Changing a minibinder against HutD

The target was the HutD protein from Pectinatus.

Target sequence: MSAKIISAAECPVAEWGGGTTTQLYIWPHNSQYKDRSFKLRLSSATVTTNVSQFTELTGIDRILMSLDNVITLIHNGQETIKLMPFTAHFFDGADKTISYGCCTDFNVMLKHGAYKNAELFTDDSKNFVLETDCDYFIYVVAGKYKIVDGCKELTLCAGKLLHLDGHSASTVISTVESAKIVICKIEW

Starting binder sequence: NGPNPDFERHVPTNELLIEAIRLVLAASEERMRRRRERGDENAEEKDAADSAEVAEIVRVLAANIQ

Structure prediction before any mutation:
Amino acid sequence: MSAKIISAAECPVAEWGGGTTTQLYIWPHNSQYKDRSFKLRLSSATVTTNVSQFTELTGIDRILMSLDNVITLIHNGQETIKLMPFTAHFFDGADKTISYGCCTDFNVMLKHGAYKNAELFTDDSKNFVLETDCDYFIYVVAGKYKIVDGCKELTLCAGKLLHLDGHSASTVISTVESAKIVICKIEW
Amino acid sequence: NGPNPDFERHVPTNELLIEAIRLVLAASEERMRRRRERGDENAEEKDAADSAEVAEIVRVLAANIQ
């Protein structure tokens, strides 16, 4: 199993006046958010203000999930979304988006056209099959997540991001100890 | 002062909040108008639910204006 563990506690944090945003992963690794040179960016925000606005990101597709509270999103003053916790919401980064509600969230940013498909979901399955040519990111929200891939065991606490990539053949991961997790699957 | 584009998120300005309120109200009026024109079943019930949701959104946005 080709696996890399990233600790949120060691990641860069931006304080933006209504909360904080932690950059969990960015790719290519030499890319930067501020010049929009990334193809994939994963982040988690703690939002402490009732109302906030997303920066408009032309050419970026977004997936947002609340990890605790119900929030409301208003896109372009036209579409209102009541987003329940652990529900994935896809939207255009170029939208004028206002968010109502305090929460902790998980956010996926993808350069439009640079990927084939992307999913953000939760999963309680005992066995999880990793498909070839896909990247998987597993974020532990709460609890202790323990998995095996036949001969290797991994244990991850809350705040850990597991990146699984580079499979030449399908791999089965078995869950030994369940936790509250979020899975981002990117098909290139 | 103004939004910092180096952050992916920021506190909205009063001007943006006022514009969002205007657009949310206009969109609600358009939805109700279309329901009447189409003769949607349960249009009255749907209009009432829409109005209640919109009122709550407007109240929240307005509460954040200084």

All structures and changes in binding described here came from computation, not from measurement.

The first step was V60I/L61V, in the binder's second helix, where Val60 lay against target Tyr100 and Leu61 against target Ile74. Predicted binding was essentially unchanged. Both new side chains rested on Tyr100, so one hydrophobic contact may have replaced another. The starting design remained the baseline.

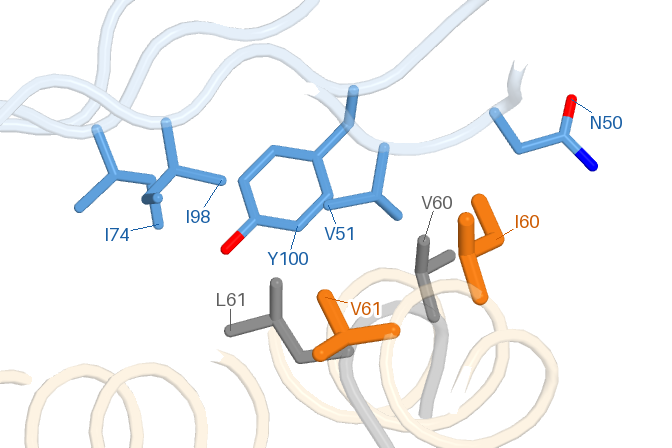
V60I/L61V near target Val51, Ile74 and Tyr100, with old side chains gray, new ones orange and target residues blue. These views use one predicted model apiece and draw its polar contacts as dashes; the text follows the consensus of the predictions, so the two can differ.

P12Y changed a binder loop proline that sat against target Val51 and Ser52. Predicted binding was reduced, and the change was dropped. The variant could not be placed reliably on the target. Tyrosine may have been too bulky, or the loop may have needed proline's rigidity.

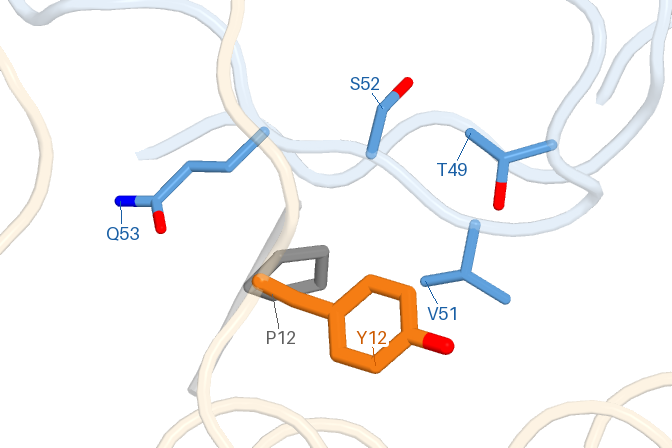
P12Y beside target Val51, Ser52 and Gln53.

V24S/N64D altered both binder helices. Val24 grazed target Ile74 and Gly77, while Asn64 touched target Val51. The pair made little difference to predicted binding and was not kept. Ser24 formed a hydrogen bond with Gly77, backbone to backbone, and Asp64 stayed against Val51, much as the similarly shaped asparagine had.

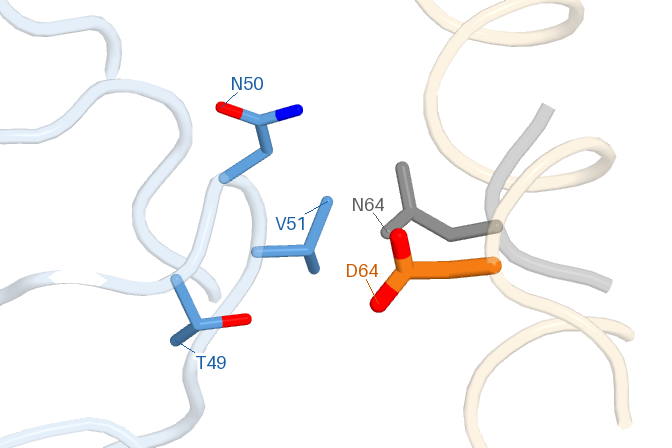
N64D with target Thr49, Asn50 and Val51.

E8D shortened an acidic side chain in the binder's loop. Glu8 lay against target Thr21, Tyr33 and Met109, formed a salt bridge with Arg41, and hydrogen-bonded to Ser43 and the Thr55 backbone. Predicted binding stayed about level, and Glu8 was retained. Aspartate lost Thr21 and Ser43 but paired with both target Arg41 and Arg62, suggesting that either acid could suit this positively charged site.

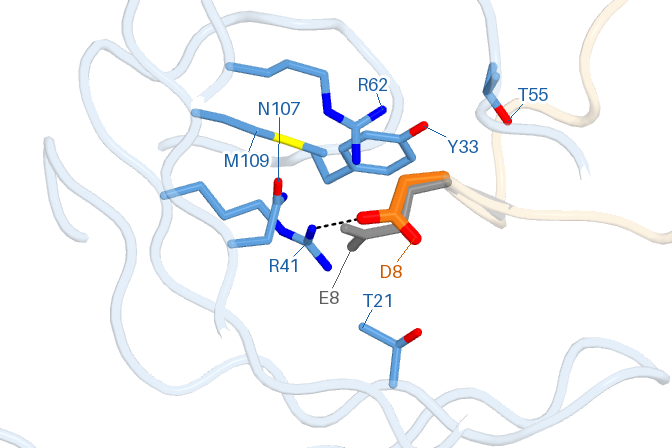
E8D among target Tyr33, Arg41, Thr55 and Arg62.

P5T replaced a binder loop residue whose backbone hydrogen-bonded to target Arg36. With predicted binding effectively unchanged, the baseline stood. Threonine made the same bond, probably because a backbone contact depends little on the side chain.

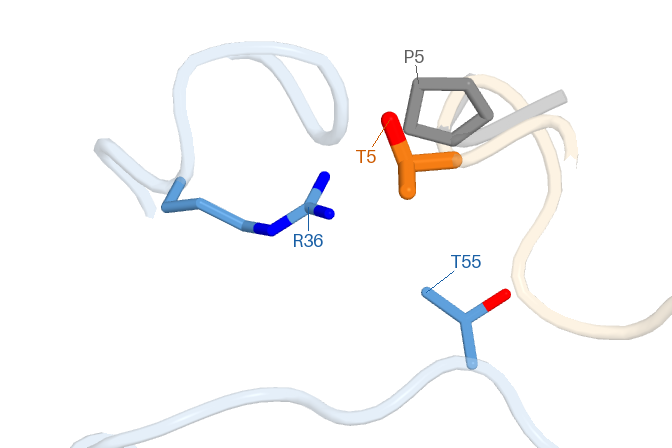
P5T with target Arg36 and Thr55.

P12Y/I57Q combined the earlier tyrosine change, at the proline touching target Val51 and Ser52, with a change to binder Ile57, which met target Ile74 and Thr80 from the second helix. Predicted binding was greatly reduced, and the pair was discarded. No dependable bound arrangement emerged. Polar glutamine may have added to the tyrosine's cost by weakening a hydrophobic contact, though it was not tested alone.

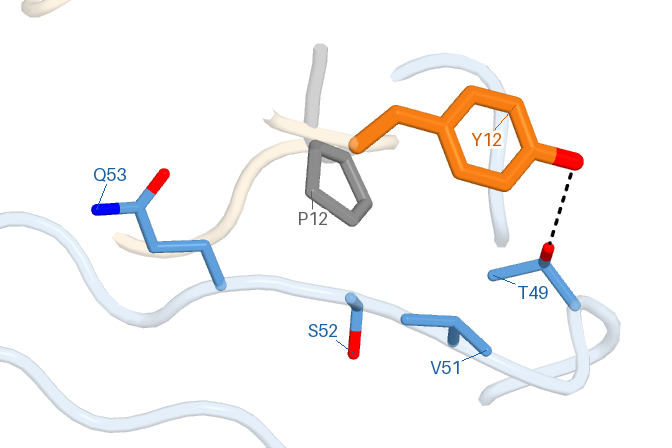
P12Y near target Thr49, Val51, Ser52 and Gln53.

L23Q/E30R changed the binder's first helix, where Leu23 rested on target Gly77 and Glu30 had no consistent partner. Predicted binding improved, making this the new baseline. Gln23 stayed against Gly77 and hydrogen-bonded to its backbone, while Arg30 only brushed target Gly77 and Gln78. An amide plausibly suited the exposed backbone of this target loop, but the gain could not be assigned to either change alone.

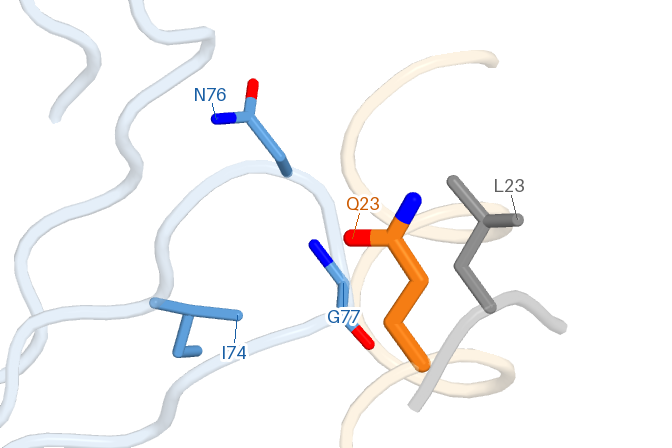
L23Q beside target Ile74, Asn76 and Gly77.

F7I/P12R returned to the binder's loop. Phe7 lay against target Ala14, Glu15 and Trp16, with backbone hydrogen bonds to Tyr33 and Thr55. Pro12 touched target Val51, Ser52, Gln53 and Ile98. A large reduction in predicted binding ruled the pair out. The variant's position on the target was uncertain. Losing the aromatic ring, the rigid proline or both may have unsettled the loop.

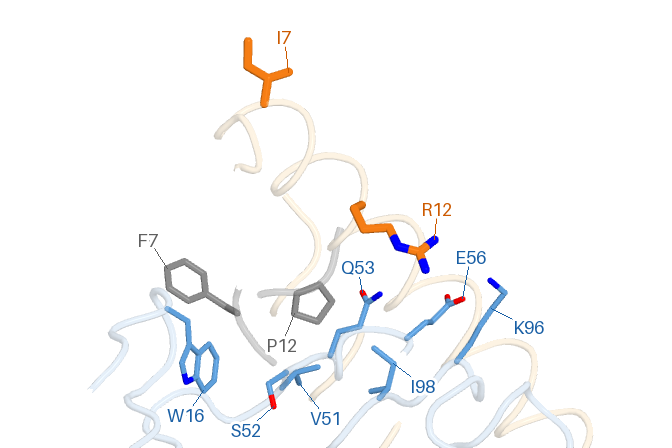
F7I/P12R, laid onto the baseline's pose, with target Trp16, Val51, Ser52, Gln53 and Ile98.

A27S added a hydroxyl in the binder's first helix, where Ala27 made only glancing contact with target Thr80. The change improved predicted binding and joined the baseline. Ser27 touched Thr80 just as lightly, and binder Gln23 lost its hydrogen bond to target Gly77, so the contacts did not explain the gain.

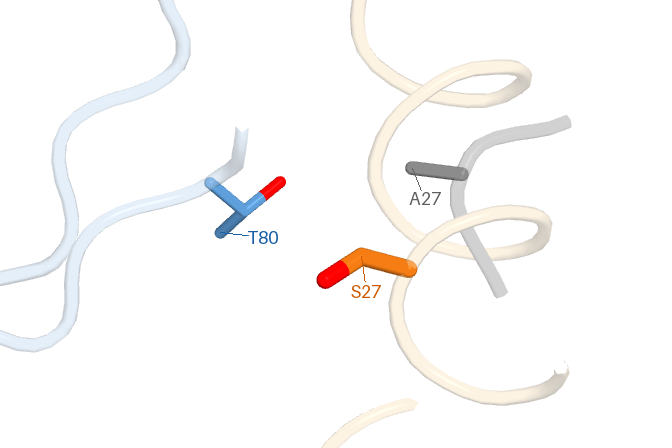
A27S next to target Thr80.

N64Q lengthened the binder side chain that met target Val51 at the end of the second helix. Predicted binding was improved, and Gln64 was carried forward. It still lay against Val51, perhaps fitting better with its extra methylene group. Elsewhere, binder Gln23 gained a hydrogen bond to target Thr80 and several loop contacts shifted, so the benefit may have been indirect.

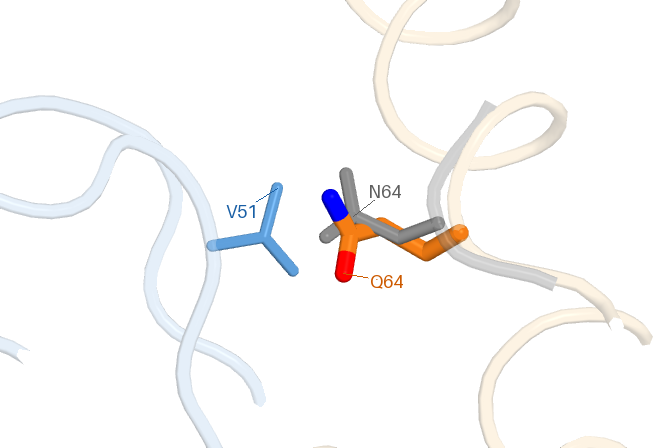
N64Q next to target Val51.

F7L/E8W changed neighbors in the binder's loop. Phe7 rested on target Trp16, while Glu8 touched target Trp16, Thr21 and Tyr33 and paired with Arg41. The result was reduced predicted binding, and neither change was kept. Leu7 still met Trp16 and the backbone hydrogen bonds survived, but Trp8 lay against Arg41 without a salt bridge. The missing charge was a likely cause, although the loss of phenylalanine may also have mattered.

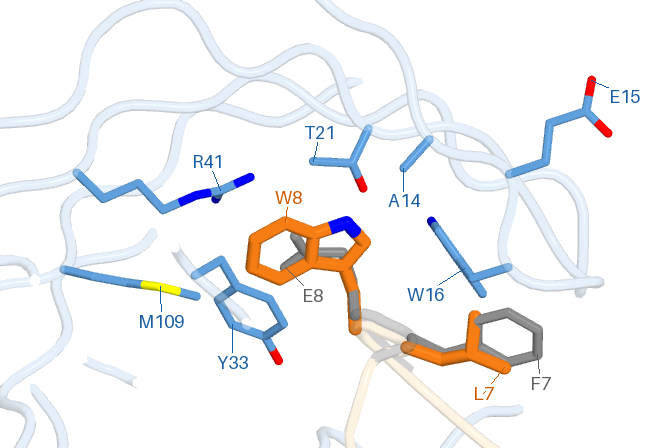
F7L/E8W among target Trp16, Thr21, Tyr33, Arg41 and Met109.

F7S/E8R replaced the same binder residues, the ring on target Trp16 and the acid paired with target Arg41. Predicted binding was reduced here too, leaving the baseline in place. Ser7 lost the Trp16 contact and the backbone bond to target Tyr33, and Arg8 brought a positive charge close to Arg41. Lost packing and charge repulsion could each have contributed.

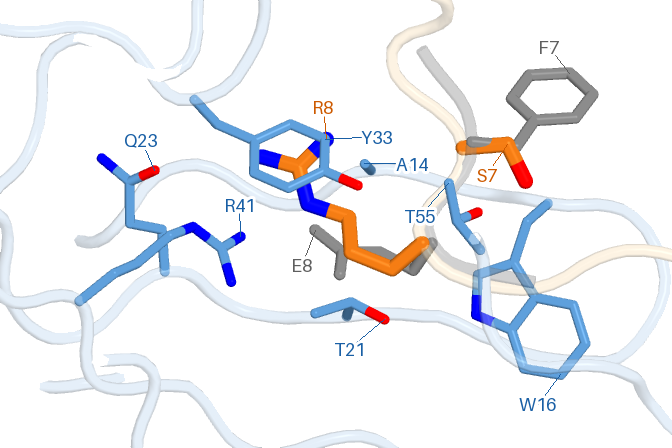
F7S/E8R near target Trp16, Tyr33, Arg41 and Thr55.

L16I exchanged isomers in the binder's first helix, where Leu16 lay against target Gln53, Lys96 and Ile98. Predicted binding was sharply reduced, so leucine stayed. Ile16 kept Gln53 and Ile98 but no longer reached Lys96, and contacts shifted along the binder's loop. Isoleucine branches closer to the backbone, which may have altered how the helix sat.

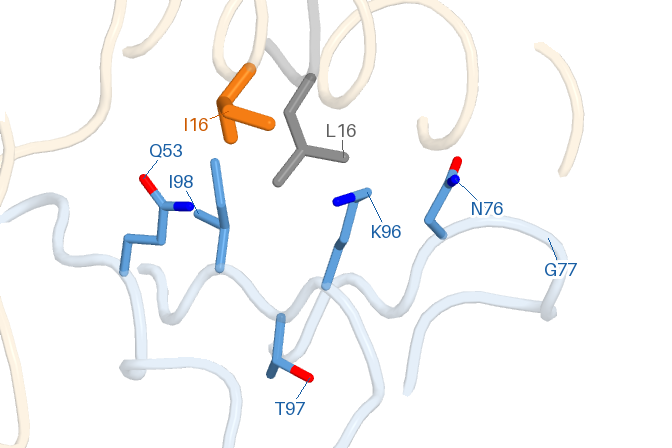
L16I with target Gln53, Lys96 and Ile98.

A20S changed a small residue in the same binder helix, whose methyl group touched target Ile74. This greatly reduced predicted binding and was rejected. Ser20 still touched Ile74, but binder Arg9 lost its contact with target Val47 and its hydrogen bond to Ser99. A hydroxyl was probably costly to bury against a hydrophobic side chain.

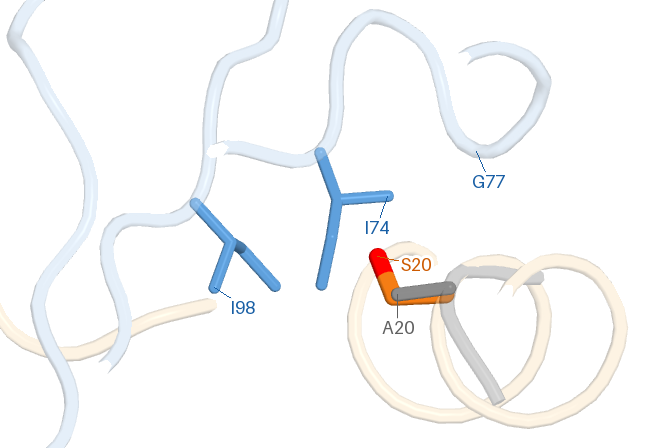
A20S with target Ile74, Gly77 and Ile98.

A20V put a larger nonpolar residue in place of that alanine on target Ile74. Again predicted binding was much reduced, and Ala20 was retained. Val20 met target Ile98 instead of Ile74, and binder His10 no longer lay against target Gln53. Taken with the serine result, this suggested a tight space that tolerated neither added polarity nor added bulk.

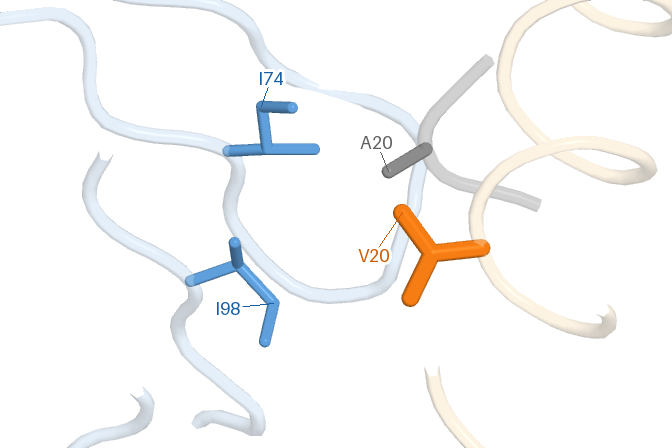
A20V with target Ile74 and Ile98.

The best design carried L23Q/A27S/E30R/N64Q. Its interface was modelled with confidence, and its predicted binding was greatly improved over the start.

Final binder sequence: NGPNPDFERHVPTNELLIEAIRQVLASSERRMRRRRERGDENAEEKDAADSAEVAEIVRVLAAQIQ

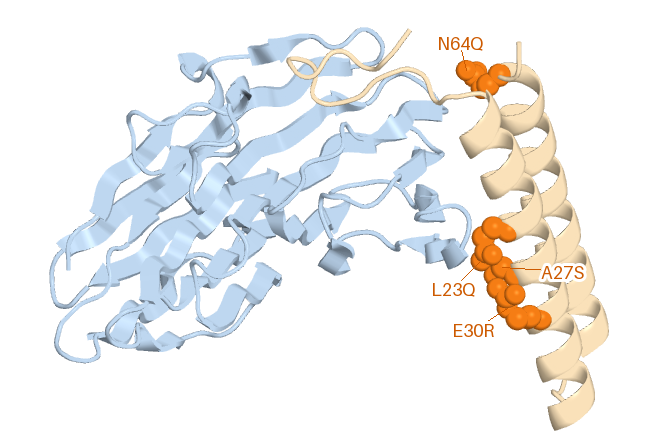
The final complex, with the target pale blue, the binder pale orange and the changed side chains as orange spheres.

Against HutD, the predictions favor a binder loop that hydrogen-bonds through its backbone to target Tyr33, Gln53 and Thr55. They favor keeping Phe7 on target Trp16, an acid at position 8 facing target Arg41, and Pro12 against target Val51 and Ser52, although the evidence for phenylalanine and against non-acidic residues at 8 comes only from paired changes. Binder Arg9, which pairs with target Asp105, also lies at the heart of the interface but was never varied.

In the binder's helices, the predictions favor Leu16 and Ala20 against target Ile98 and Ile74, and are consistent with hydrophobic side chains at 57 and 60 near target Tyr100. At the margins they favor polar residues: Gln23 together with Arg30, Ser27 near target Thr80, and Gln64 on target Val51. They argue against bulky replacements for Pro12, a positive charge facing Arg41, isoleucine at 16, and anything larger or more polar than alanine at 20.